# Editing a minibinder against a CENP-V/GFA domain protein

A phenylalanine on one strand of the target, a CENP-V/GFA domain-containing protein from Paremcibacter congregatus, sat in a cluster of side chains from the starting 74-residue minibinder. All structures and binding outcomes here came from computational prediction, with nothing measured.

Target sequence: MICQSMTKEQADLPNRMTFSITQETYSARCLCGRIELHAQGDGQNVTLCHCDWCKRSSGAAFVPWVTFAKEDFVVTKGALKLFSSGAISERGFCPDCGATLTFHFPKTVDIALGAFDDPEAFRAKKHIWTSQQLPQIEFIDGLPRSEHE

Starting binder: QPLGMRYSSENFLVWAWRDKKGEAQVAIVNKKKSKGPWEPLKVGSKEFNEELVKALEEQDFEKVEKMLEEAAKQ

Structure prediction before any mutation:
């Protein structure tokens, strides 16, 4: 009856056991070190966001975000301070040093590229919200561009 | 190479990995006591972390759940 251990197909029901393995693991932290984050899995969707809210919240001309599924992210030290910036989103930061760290959605979390211990593990895939891009900041990367999203 | 594992059961969520030095790391959410992955979790001893990571690597999930239940009593 080892086929009954194929109950993994029924493991999608609430409260069932699941297990997964990845070779992609990442650590991130705030400037003061009081907050540490762990992420794993595919962080390949890297976007450069030019929207006004990302600029206002970070103080930077744009923010590079690395996107993970919500279940692949955990705070391993300290606690994020969260600010509700939209109907379905929250921004996480360090209340002690001010570091911009995360951008939370219902199913995903974005982690600011500069917060990773090894940010060179990620390559940008596209620019978004270029309708709000600062005109004095120019890029020659050839990446796809979207006026919104 | 870093090896990341995620384990979920009725009572627990676990992230486990080996860091760049090869040392076992775990983060544990007790579903009955915490709100999810953005809240800090207890960190076990070096010995506990190593045993739990090994049990996960061997996919000995009965042992994993037993270890988590014992840790939750403390």
């Amino acid at each position: 009856m080892i086929c009954q251990s194929m109950t993994k197909e029924q493991a999608d029901l609430p409260n069932r056991m699941t297990f997964s393995i990845t070779q992609e693991t990442y650590s991130a932290r705030c400037l003061c070190g009081r907050i540490e984050l762990h992420a794993q899995g595919d962080g390949q969707n890297v976007t450069l966001c030019h929207c006004d809210w990302c600029k206002r919240s970070s103080g930077a001309a744009f923010v590079p975000w690395v996107t993970f599924a919500k279940e692949d992210f955990v705070v391993t030290k300290g606690a994020l301070k969260l600010f509700s910036s939209g109907a379905i989103s929250e921004r996480g930061f360090c209340p002690d040093c001010g570091a911009t760290l995360t951008f939370h959605f219902p199913k995903t979390v974005d982690i600011a590229l500069g917060a990773f211990d090894d940010p060179e593990a990620f390559r940008a895939k596209k620019h978004i919200w270029t309708s709000q891009q600062l005109p004095q900041i120019e890029f020659i990367d050839g990446l796809p561009r979207s006026e919104h999203e | 190479q870093p090896l990341g594992m995620r384990y979920s059961s009725e009572n627990f969520l676990v992230w486990a990995w080996r860091d760049k030095k090869g040392e076992a790391q775990v983060a544990i959410v007790n579903k009955k006591k915490s709100k999810g992955p953005w809240e800090p979790l207890k960190v076990g001893s070096k010995e506990f972390n190593e045993e739990l990571v090994k049990a996960l690597e061997e996919q000995d999930f009965e042992k994993v759940e037993k270890m988590l239940e014992e840790a939750a009593k403390q």

The binder's first strand paired with the target backbone at Thr18, Ser20 and Thr22. Binder Met5, Leu56, Gln59 and Phe61 gathered around that phenylalanine, Phe19, while binder Trp15 lay against target His38, Phe73 and Val74.

## 1. G4E+M5L+W15K

Taking on G4E+M5L+W15K brought a large predicted loss of binding. Binder Gly4 had paired with target Thr22, Met5 had covered target Phe19, and Trp15 had supplied a broad ring. Putting a charge in place of that ring may have been costly, but the complex could not be modelled reliably, and no single edit could be blamed.

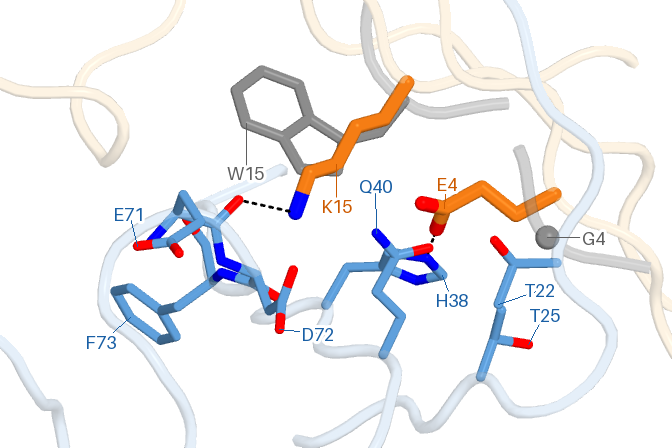
W15K and G4E, with old side chains in gray, new ones in orange and target residues, including Thr22, His38 and Phe73, in blue. Here and below, any dashes link polar atoms that lie close in one sampled model; the text follows the consensus of the predictions, so the two can differ.

## 2. R6N+E10K+P37K+L41M

Under R6N+E10K+P37K+L41M, the modelled interaction was essentially unaffected. Binder Asn6 kept the backbone pairing with target Ser20, which needs no particular side chain, and traded arginine's contact with target Glu71 for a hydrogen bond to Gln40. The three loop positions had little or no target contact before or after. The starting binder remained the working design.

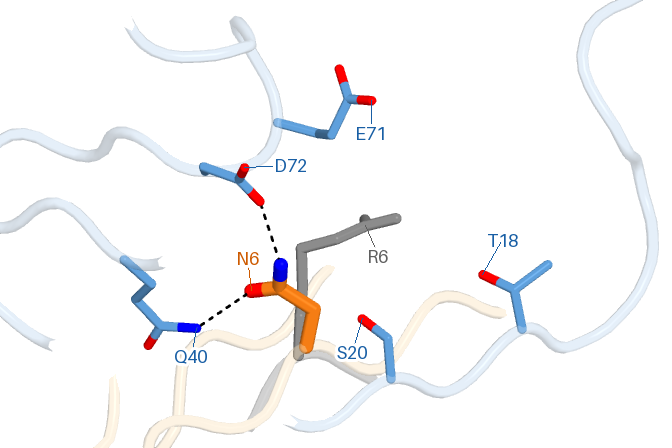
R6N beside target Ser20, Gln40 and Glu71.

## 3. M5G

M5G was computed to be unfavorable for binding. Without a side chain, the position only grazed target Phe19, and binder Gln59 left that ring too. The backbone bonds to target Thr18 and Ser20 also disappeared, suggesting that methionine steadied the strand as flexible glycine could not.

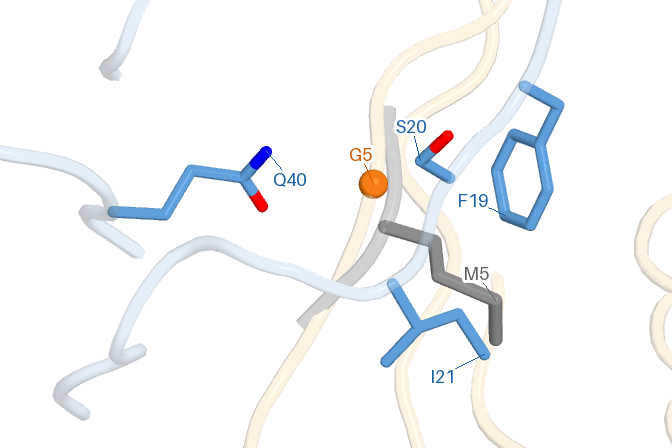
M5G with target Phe19, Ser20, Ile21 and Gln40.

## 4. M5Q+S8A+L41A+L56Y

M5Q+S8A+L41A+L56Y probably impaired binding, and severely so in the prediction. No dependable binding geometry emerged. Binder Met5 and Leu56 had both touched target Phe19, so polar glutamine and bulky tyrosine may have disturbed that cluster, though the alanine edits could not be excluded.

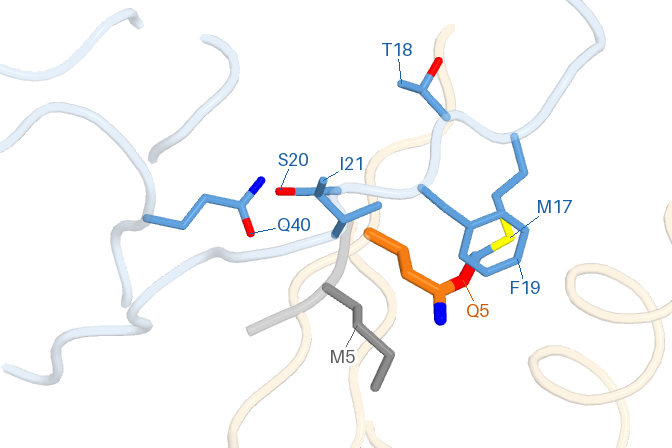
M5Q near target Phe19, Ile21 and Gln40.

## 5. W15M

With W15M, the predicted result was an improvement in binding. On the binder's second strand, methionine gave up tryptophan's hydrogen bond to the target Glu71 backbone but kept His38, Phe73 and Val74 and added Gln40 and Asp72. Binder Trp17 gained a hydrogen bond to target His38 and contact with Val74. A slimmer, flexible hydrophobic chain perhaps fitted this surface better. Met15 entered the working design.

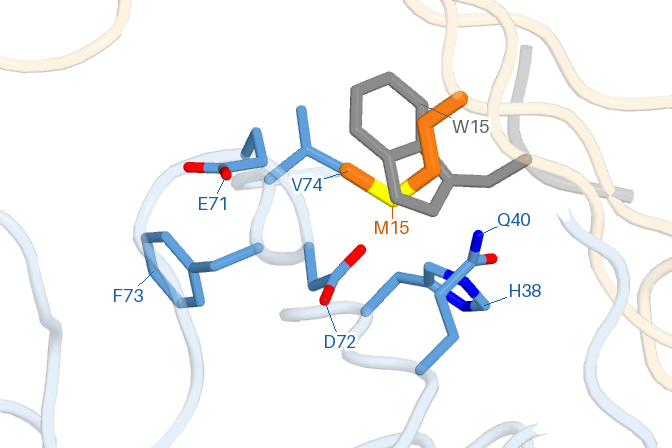
W15M among target His38, Gln40, Asp72, Phe73 and Val74.

## 6. E10S+L56M+Q59E

Under E10S+L56M+Q59E, predicted binding stayed about level. Binder Ser10 reached the backbone of target Asn15 and Arg16, while binder Trp17 lost its hydrogen bond. The new Met56 and Glu59 still lay against target Phe19, suggesting some tolerance around that ring. None of the edits was kept.

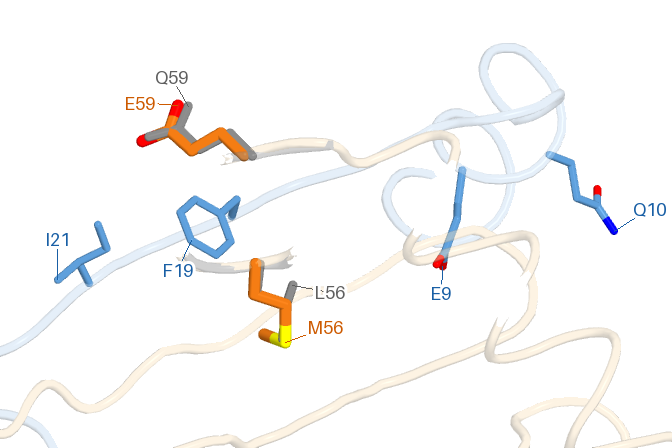
Q59E and L56M with target Phe19 and Ile21.

## 7. E39Q+P40A+V43S

E39Q+P40A+V43S was favorable for predicted binding. In this binder loop, Glu39 had made no lasting contact, whereas Gln39 rested on target Val75 and hydrogen-bonded to the Gly78 backbone. Binder Pro40 had touched target Val74; Ala40 instead paired with the Val75 backbone, plausibly because alanine has the amide hydrogen that proline lacks. Binder Ser43 stayed off the target. The contributions were not separated, and all three edits were carried forward.

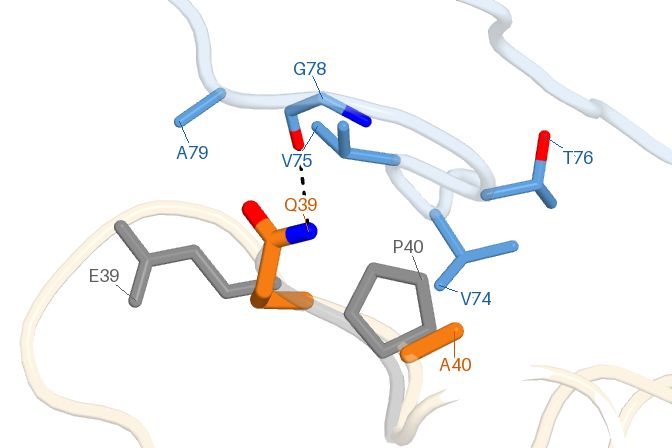
P40A and E39Q near target Val74, Val75 and Gly78, with the old binder laid onto the new pose.

## 8. G4L+Y7L+A27I

G4L+Y7L+A27I was predicted to impair binding badly. Each new side chain found extra contact: Leu4 with target Thr22 and Thr25, Leu7 with target Phe19, and Ile27 with target His38 and Thr76. However, binder Met15 lost target His38 and Phe73, and binder Ala16 lost its backbone bond to target Gln40. Added bulk may have displaced the second strand.

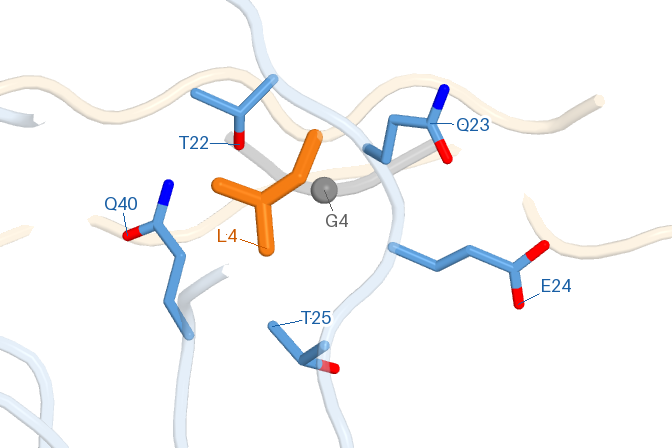
G4L beside target Thr22, Thr25 and Gln40.

## 9. S9K

Taking on S9K produced no real change in computed binding. Binder Ser9, in a loop, had rested on target Met17, while lysine only brushed Thr18. Nearby hydrogen bonds were both gained and lost, perhaps cancelling out. The working design kept serine.

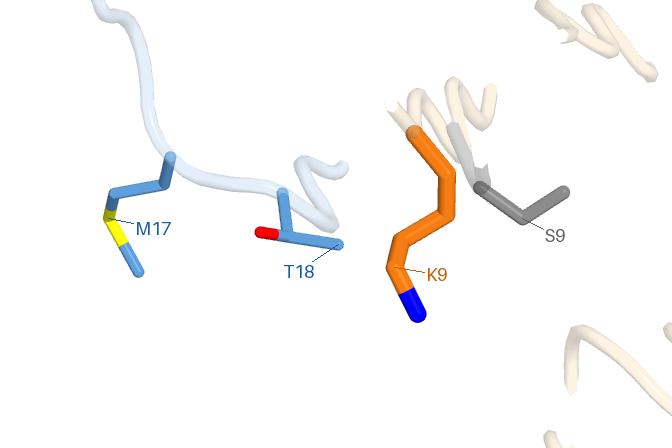
S9K with target Met17 and Thr18.

## 10. S8E+E10D+A16I+L56V

Under S8E+E10D+A16I+L56V, the modelled interaction was favored. Binder Asp10 formed a backbone bond with target Arg16 that Glu10 had lacked, extending the pairing beyond the first strand. The other new residues kept existing contacts: Glu8 with target Thr18, Ile16 with target Gln40, and Val56 with target Phe19. Longer pairing and isoleucine's preference for strands may both have helped. All four edits joined the working design.

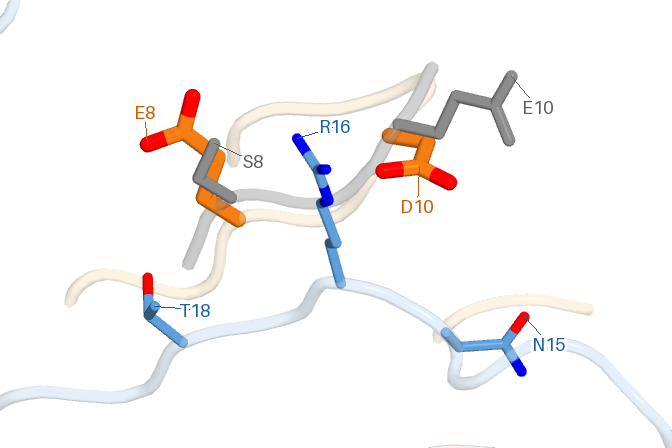
S8E and E10D along target Asn15, Arg16 and Thr18.

## 11. S9K+G36Y+V56L

S9K+G36Y+V56L was unfavorable for predicted binding. Binder Lys9 settled against target Met17, the new loop tyrosine reached target Leu82, and binder Leu56 stayed on target Phe19. Yet binder Asp10 lost its backbone bond, and binder Val29 and Pro37 left target Val74 and Phe73, respectively. Those losses possibly outweighed the new packing.

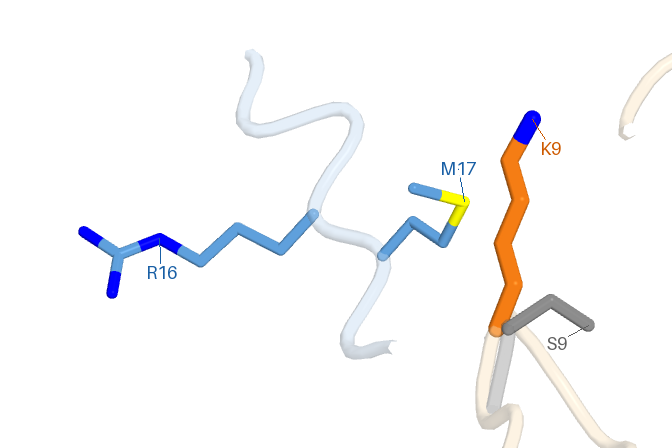
S9K next to target Arg16 and Met17.

## 12. L3T+S9K+G36Y

L3T+S9K+G36Y probably impaired binding, with a large computed drop. Binder Leu3 had nestled against target Ile21 and Gln23, whereas the shorter, more polar threonine only skimmed the surface. Binder Lys9 and Tyr36 made the same contacts as in variant 11, and Asp10 again lost its pairing. Lost hydrophobic cover may explain the steeper fall, although L3T was never tested alone.

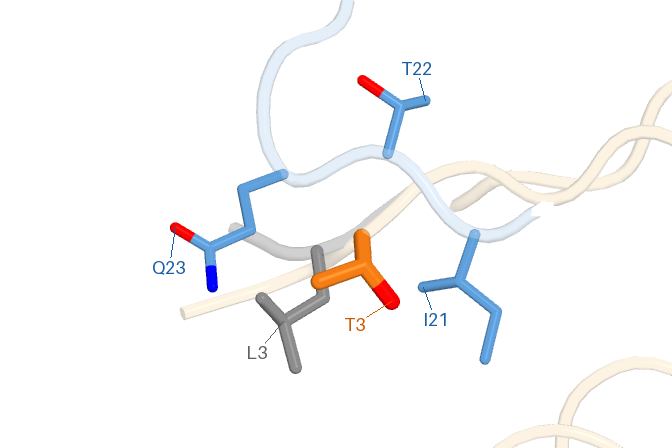
L3T with target Ile21, Thr22 and Gln23.

## 13. K54E

With K54E, the expected result was about the same binding. Neither lysine nor glutamate at this binder helix position held any target contact, consistent with the charge reversal mattering little. It was not retained.

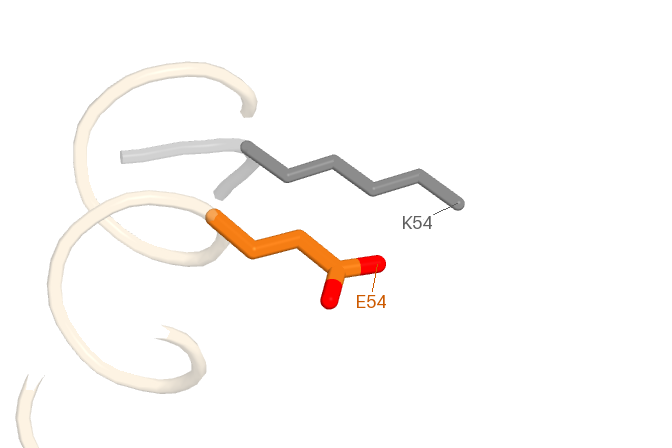
K54E, with no target residue near enough to draw.

## 14. G4A

Under G4A, the predicted interaction was disfavored. The backbone bond to target Thr22 survived, but binder Trp17 left target Thr25, binder Val29 left target Val74, and binder Glu8 came close to the like-charged target Glu71. Even a methyl group here seemed enough to shift the interface.

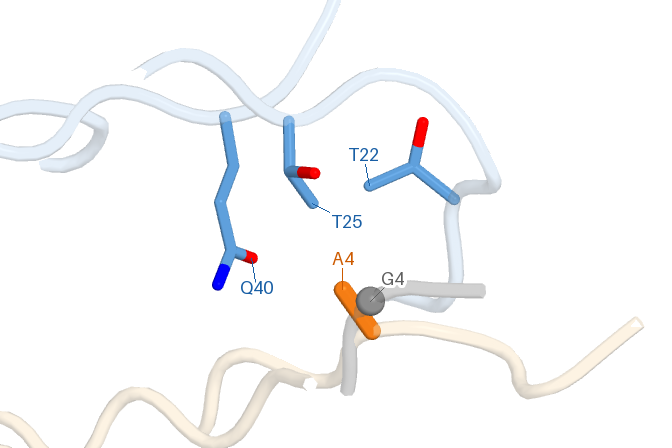
G4A near target Thr22, Thr25 and Gln40.

## 15. G4K+M15Q+K20E+F61Y

G4K+M15Q+K20E+F61Y was strongly unfavorable for modelled binding. Binder Lys4 gained a salt bridge to target Glu24 but lost the Thr22 pairing, and binder Leu3 lost its packing. Polar Gln15 gave up target His38, and Glu20 lost lysine's hydrogen bond to the target Asp117 backbone. Binder Tyr61 kept phenylalanine's contacts. Any of the losses could have contributed.

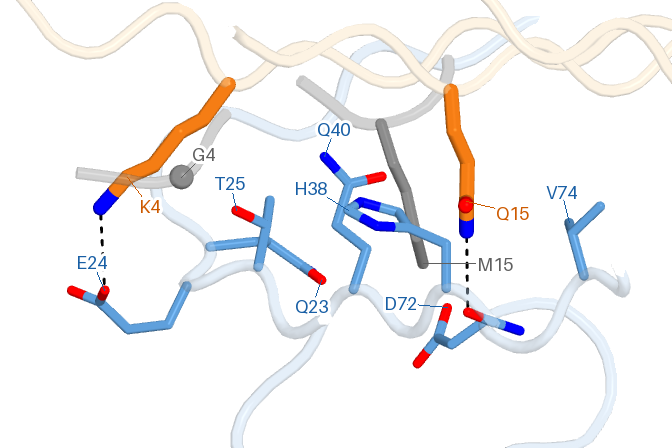
M15Q and G4K with target Glu24, His38, Asp72 and Val74.

## 16. K32E

K32E was predicted to impair binding sharply. Neither residue at this binder loop position had a lasting target contact. Elsewhere, binder Pro37 left target Phe73 and binder Gln59 left target Phe19, while other packing appeared. The contacts did not explain so large a loss.

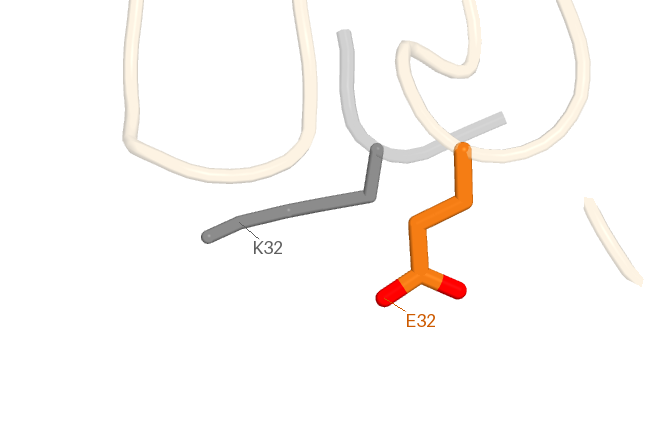
K32E, with no target residue close enough to show.

## The final design and what this target wants

Variant 10 was the best overall, carrying W15M, E39Q+P40A+V43S and S8E+E10D+A16I+L56V. Its interface was modelled with confidence, and its predicted binding was far better than the starting binder's.

Final binder: QPLGMRYESDNFLVMIWRDKKGEAQVAIVNKKKSKGPWQALKSGSKEFNEELVKAVEEQDFEKVEKMLEEAAKQ

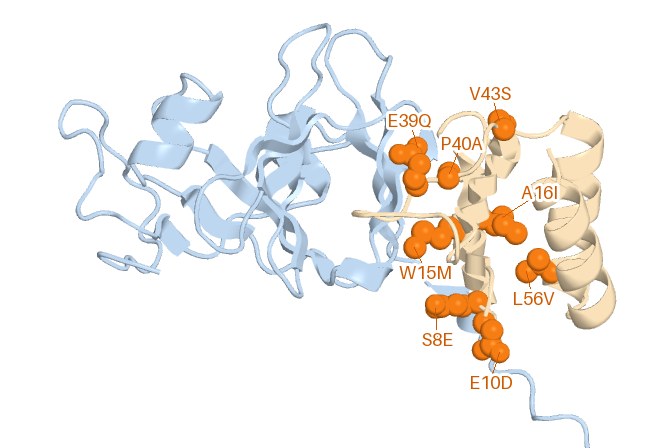
The final complex, with the target pale blue, the binder pale orange and side chains that differ from the start as orange spheres.

The predictions favored backbone pairing in two regions: binder positions 4, 6, 8 and 10 along target Thr22 to Arg16, and binder positions 38 and 40 against target Val75. The latter came with Gln39 and with alanine replacing Pro40.

They also favored mostly hydrophobic cover. Binder Met5, Val56 and Phe61 surrounded target Phe19, binder Leu3 covered target Ile21, and methionine suited position 15 better than tryptophan beside target His38 and Val74. Binder position 56 accommodated leucine, methionine or valine.

Binder position 4 was best left as glycine, since every variant that replaced it did worse. Other things to avoid were stripping the side chain from binder Met5 and reversing the charge of binder Lys32. Polar residues at binder positions 3, 5 and 15 looked risky too, though only in combined edits. Extra side-chain contacts repeatedly failed to improve predicted binding when existing backbone bonds were lost.